Interviewer: The target is a PqqD family protein from a Calditrichota bacterium: MHYNLDRLKNFVISDTGFIFDPSTGEILNTNEVGCDILRCLQEGITDIDDIKQRILEKYDVDERTADKDIREFIPVLINLGLISMEDS

The starting minibinder is: MLSKEELEEKMERLFEAFAKVLEENGIYGDMGRYRPDDEEEAYPPEVRAKLRKIQDAIINTYKEIEAAQ

Designer: All structures and binding changes here are computational predictions, not measurements.

Interviewer: What does E16M+Y62F do to the binder?

Designer: Binder E16 has no steady partner, while Y62 rests against target V12, F20 and P22. The pair is predicted to be neutral, so the starting sequence remains the working design. M16 finds no partner either, and F62 keeps the same neighbors, suggesting the tyrosine hydroxyl adds little.

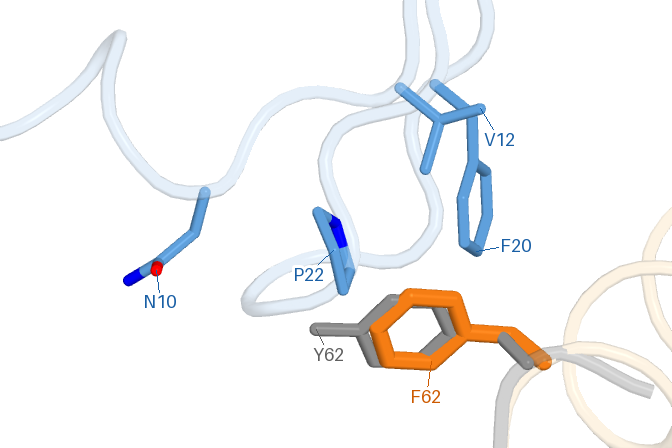
Y62F beside target N10, V12, F20 and P22, with the old side chain gray, the new orange and the target blue. Here and below, any dashes link polar atoms that lie close in one sampled model; the discussion ignores those that don't recur across predictions.

Interviewer: And G32I+R33A+Q55N+I58L?

Designer: In the binder's loop, G32 hydrogen-bonds to target N29, and R33 contacts target L80 and salt-bridges E26. On the second helix, Q55 touches target I27, and I58 target F20. This step is predicted to boost binding and becomes the working design. I32 meets target L28 and L80, A33 pairs backbones with target I27, N55 bonds to the target's G25 backbone, and L58 also reaches target I27. Added nonpolar contact and backbone bonding plausibly outweigh the lost salt bridge, though no swap is isolated.

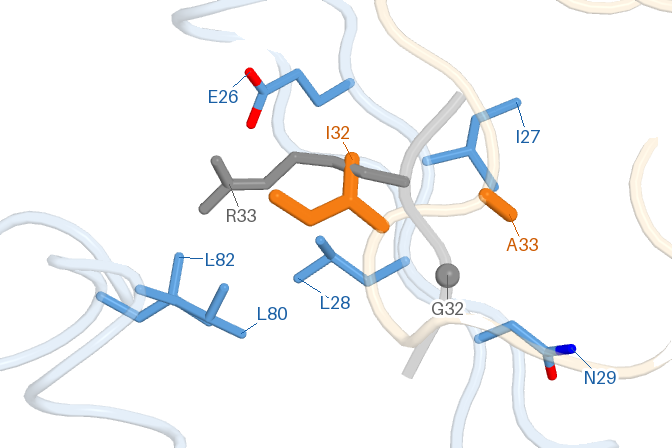
G32I+R33A with target E26, I27, L28, N29 and L80.

Interviewer: What about F15E+I32V?

Designer: Binder F15, on the first helix, covers target V12, S14, F18, I19 and F20; I32 touches target L28 and L80. The result is computed to be unfavorable. E15 retains only target F18, and V32 trades its packing for a backbone bond to target N29. A charge probably suits that largely nonpolar strand surface poorly.

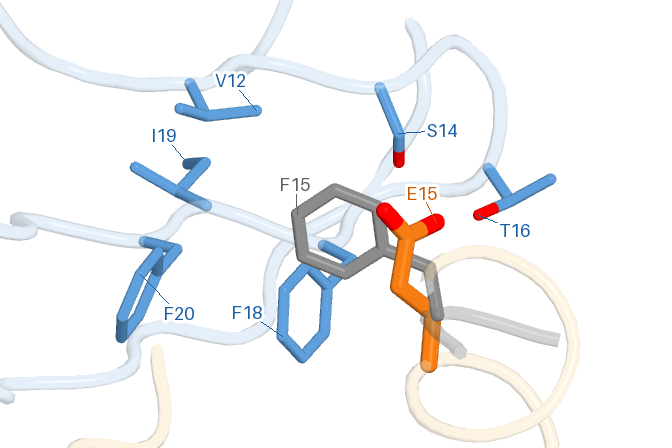
F15E facing target V12, S14, F18 and F20.

Interviewer: How does F15Y+R35E fare?

Designer: Binder F15 covers that same patch, and loop residue R35 salt-bridges target E26. Together the swaps are predicted to diminish binding. Y15 misses target V12 and I19, while E35 puts a negative charge beside target E26, likely causing repulsion.

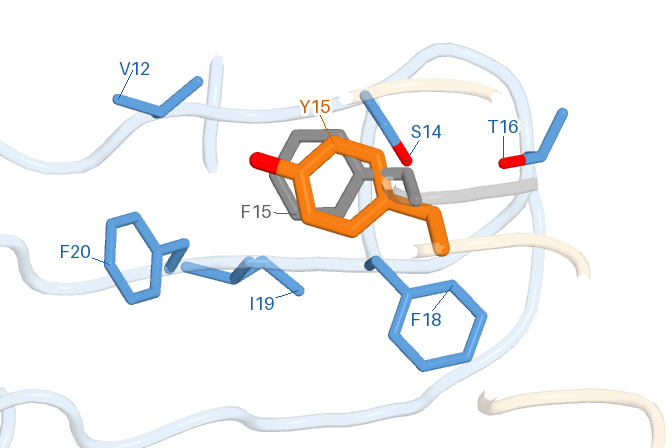
F15Y facing target V12, F18, I19 and F20.

Interviewer: And R35M+L58F?

Designer: Binder R35 pairs with target E26, and L58 lies against target F20 and I27. This is predicted to be deleterious. Both replacements keep those neighbors, but methionine cannot form the salt bridge, a probable cost. Binder I32 also loses target L28.

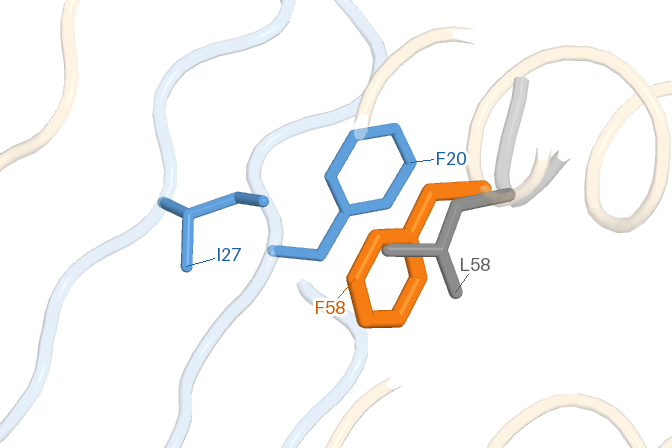
L58F beside target F20 and I27.

Interviewer: What happens with M11K+I32Y+Y34H+P36Q?

Designer: Binder M11 touches target V12. In the loop, I32 meets the target leucines, Y34 pairs with target I27, and P36 contacts target G25 and E26. The combination is computed to be unfavorable. K11 keeps its neighbor, but the binder shifts: Y32 reaches target T30, E72 and V76, H34 pairs with target N29, and Q36 with target I27. The loop seems to slide along the strand into a poorer alignment.

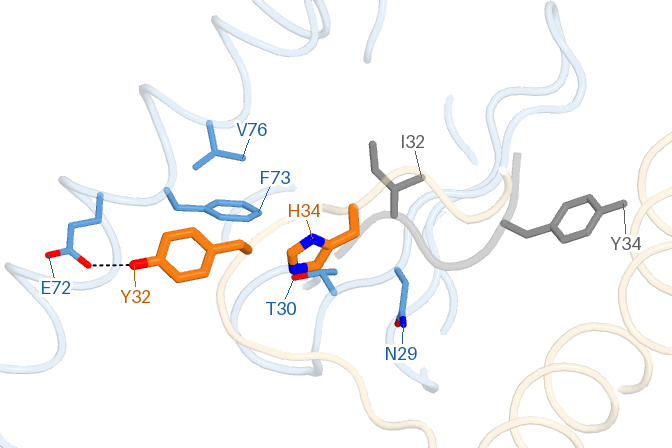
I32Y+Y34H near target N29, T30, E72 and V76, with the old binder overlaid on the new pose.

Interviewer: And F15M+L22A+D30S+N55G?

Designer: Binder F15 covers the nonpolar patch, L22 touches target F18, D30 grazes target N29, and N55 contacts target G25 and I27. The prediction is neutral, and the working design stays. M15 keeps most of the patch, A22 and S30 keep their neighbors, and G55 loses the hydrogen bond. New contacts, including binder M11 with target F20, may compensate.

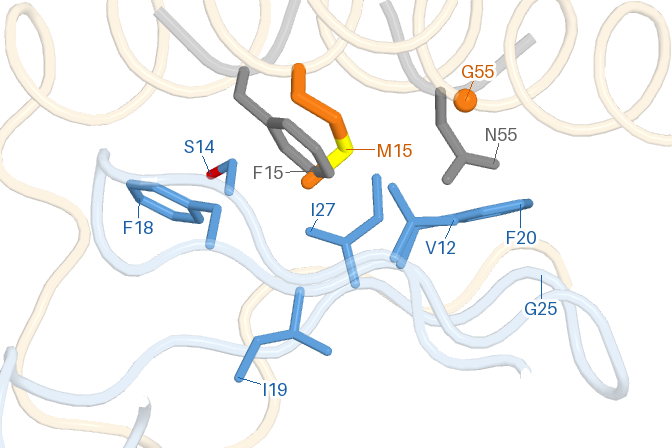
F15M+N55G with target F18, F20, G25 and I27.

Interviewer: What of I32V+Y34V?

Designer: Binder I32 touches target L28 and L80, while Y34 both bonds to and leans on target I27. These swaps are predicted to diminish binding. The valines make only backbone bonds, to target N29 and I27 respectively, and binder A33 loses its pairing. The smaller side chains may seat the loop less securely.

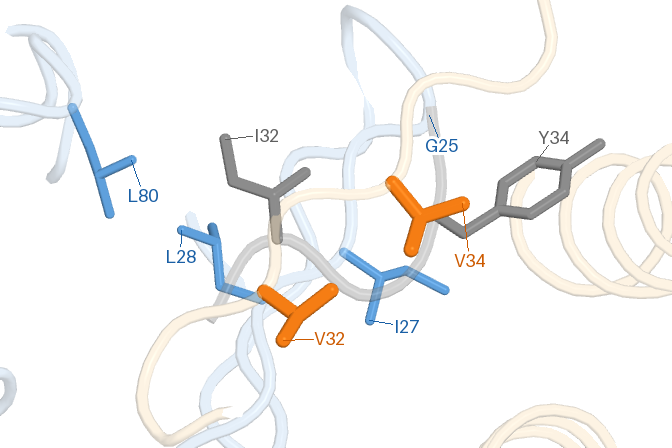
I32V+Y34V near target I27, L28 and L80.

Interviewer: And L22I+I32V+P36T+Y62D?

Designer: Binder L22 touches target F18, I32 the target leucines, P36 target G25 and E26, and Y62 target V12, F20 and P22. The set is predicted to be deleterious. I22 keeps its contact, but V32 only bonds to target N29, T36 has no steady partner, and D62 retains just target P22. Lost nonpolar coverage is the likely cause.

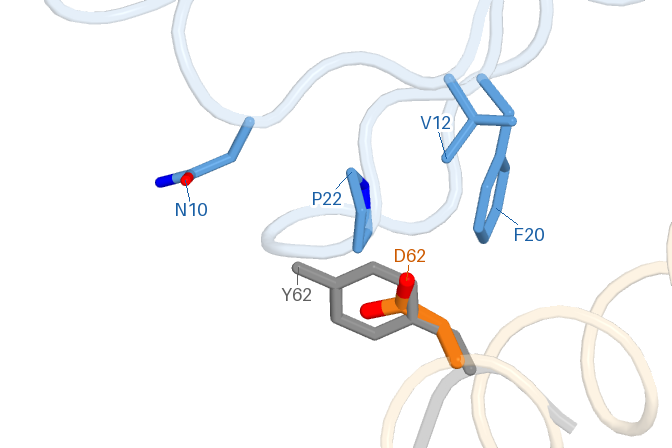
Y62D beside target V12, F20 and P22.

Interviewer: How about E12Q+I32P+Y34F+R35L?

Designer: Binder E12 sits near the like-charged target D15; I32, Y34 and R35 line the target's E26 to L28 strand. The step is computed to be unfavorable. Q12 removes the charge, but the loop rearranges: P32 reaches target F73, V76 and L77, F34 moves to target E26, L80 and L82, and L35 pairs with target I27. That rearrangement and the missing salt bridge may outweigh any relief.

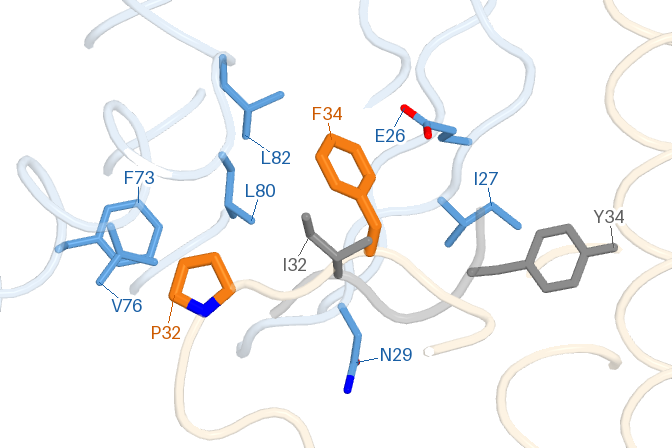
I32P+Y34F near target E26, F73, V76 and L80, with the old binder overlaid on the new pose.

Interviewer: And R35M+L58A?

Designer: Binder R35 salt-bridges target E26, and L58 spans target F20 and I27. The pair is predicted to diminish binding. M35 touches target E26 and L80 without charge pairing, and A58 reaches only target F20. Either loss could contribute.

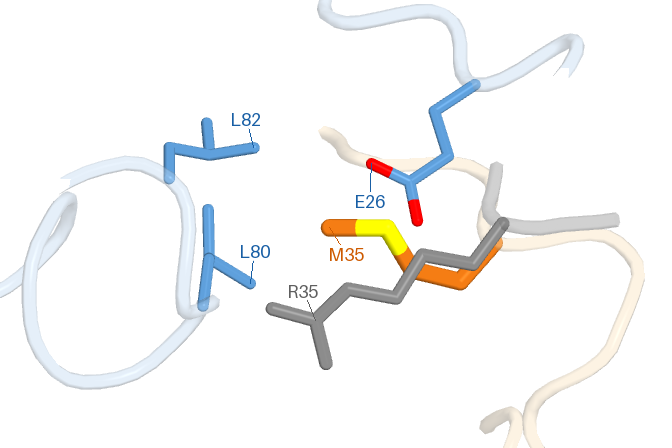
R35M near target E26 and L80, with the old binder overlaid on the new pose.

Interviewer: What does A19Q+P36G do?

Designer: Binder A19 touches target F18, and P36 rests on target G25 and E26. The effect is predicted to be deleterious. Q19 keeps its neighbor, but G36 only brushes target G25, and binder I32 leaves both target leucines. Glycine may loosen a loop that proline holds in shape.

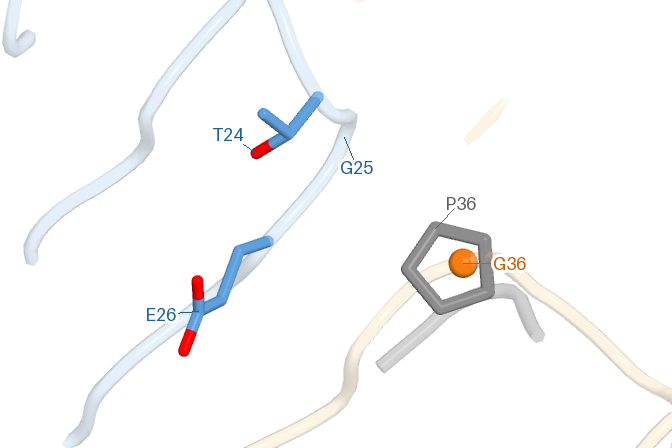
P36G beside target T24, G25 and E26.

Interviewer: And K4L+E12D?

Designer: Binder K4 has no steady target contact, and E12 lies near target D15. This step is predicted to be beneficial and becomes the working design. Neither new residue contacts the target consistently. The shorter aspartate may ease repulsion, but the contacts explain little, and K4L could contribute.

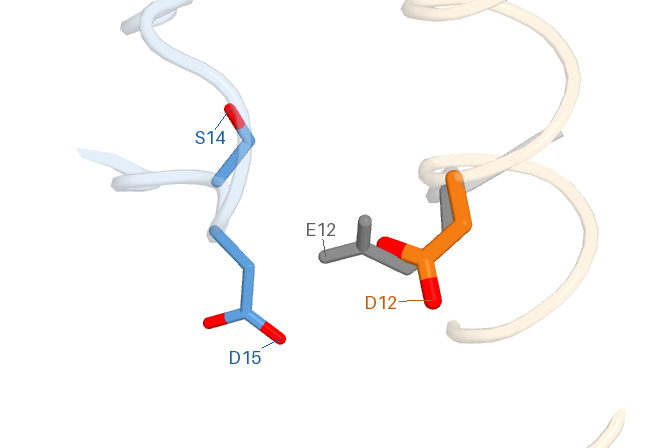
E12D near target S14 and D15.

Interviewer: What about F18I+L22P+I32R+P36I?

Designer: Binder F18 touches target F18 and I27, L22 touches target F18, and I32 and P36 hold their loop contacts. The change is computed to be strongly unfavorable. I18 and P22 keep their neighbors, but the binder shifts, with R32 bonding to target T30 and I36 meeting target F18 and I27. Proline may distort the helix, and arginine probably suits the target leucines poorly.

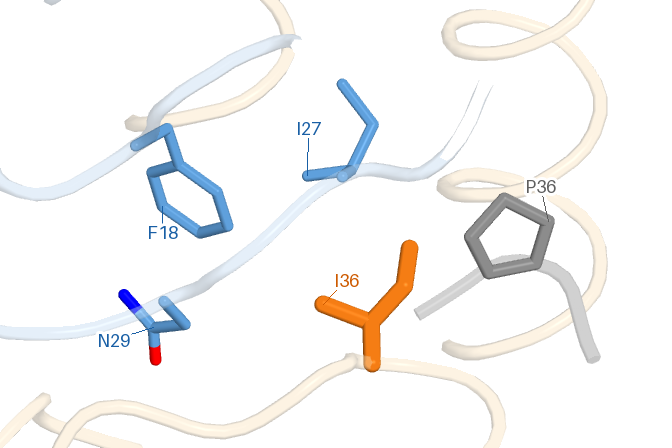
P36I near target F18, I27 and N29, with the old binder overlaid on the new pose.

Interviewer: And F15L+I32V?

Designer: Binder F15 covers target V12, S14, F18, I19 and F20; I32 touches target L28 and L80. The pair is predicted to boost binding greatly and becomes the working design. L15 keeps the whole patch, while V32 retains target L28. Leucine may fit more comfortably, since I32V also appears in unfavorable steps, but neither swap is isolated and the contacts don't explain so large a gain.

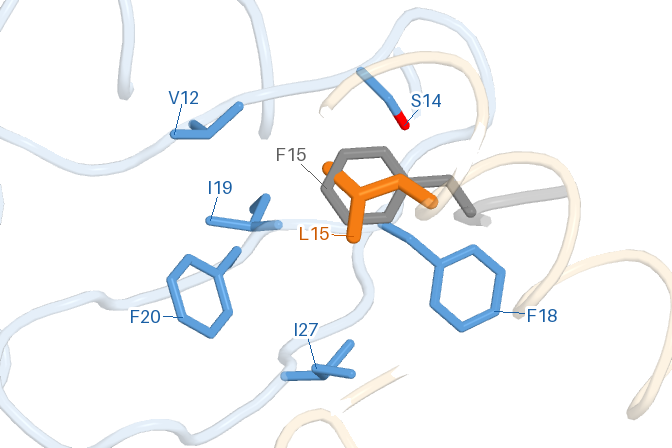
F15L facing target V12, S14, F18, I19 and F20.

Interviewer: How does F18G+L22F fare?

Designer: Binder F18 and L22 share target F18, with the former also touching target I27. This is predicted to diminish binding sharply. F22 reaches target F18, I27 and N29, but G18 makes almost no contact, and binder L15 loses target F20. Glycine probably leaves a cavity and weakens the helix.

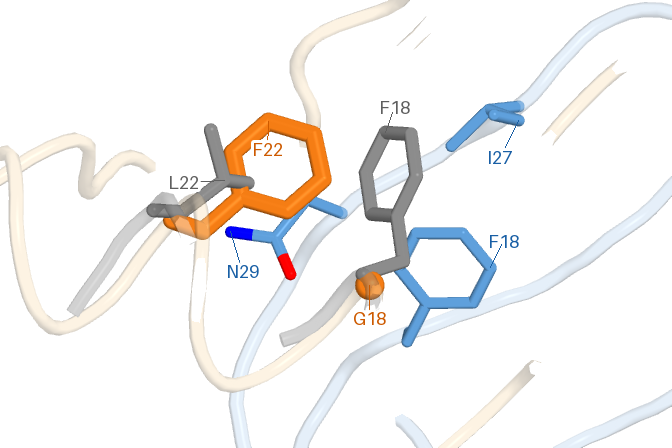
F18G+L22F near target F18, I27 and N29, with the old binder overlaid on the new pose.

Interviewer: And E16Q+F18L?

Designer: Binder E16 now touches target T16, and binder F18 spans target F18 and I27. The pair is computed to be unfavorable. Q16 has no steady partner, and L18 keeps only target I27, which binder N55 and L58 no longer pack against. The aromatic ring may organize this cluster.

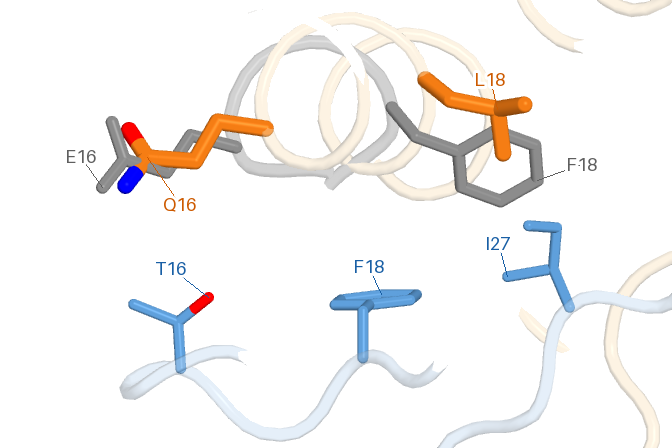
E16Q+F18L with target T16, F18 and I27.

Interviewer: Which design comes out best?

Designer: The one carrying K4L+E12D+F15L+G32V+R33A+Q55N+I58L, which has a confidently modelled interface and is predicted to bind far better than the start: MLSLEELEEKMDRLLEAFAKVLEENGIYGDMVAYRPDDEEEAYPPEVRAKLRKINDALINTYKEIEAAQ

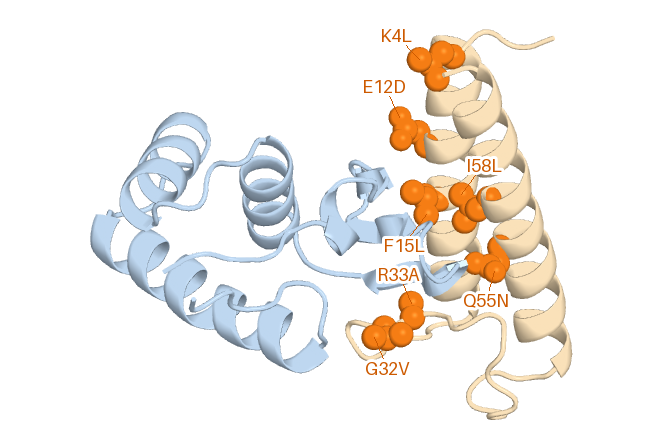
The final complex, with the target pale blue, the binder pale orange and side chains changed from the start as orange spheres.

Interviewer: What does this target want from a binder?

Designer: The predictions favor nonpolar coverage of target V12, F18, F20 and I27. The binder's helices supply it with leucine at 15 and 58, phenylalanine at 18, and an aromatic ring at 62. They also favor a loop pairing backbones with target I27 and N29, with valine or isoleucine at binder position 32, alanine at 33, tyrosine at 34, proline at 36, and arginine at 35 facing target E26.

Because the swaps come in groups, individual preferences are inferences. The predictions argue against acidic residues at binder positions 15, 35 and 62, glycine at 18 or 36, proline within the first helix, and loop swaps that slide the binder along the target strand.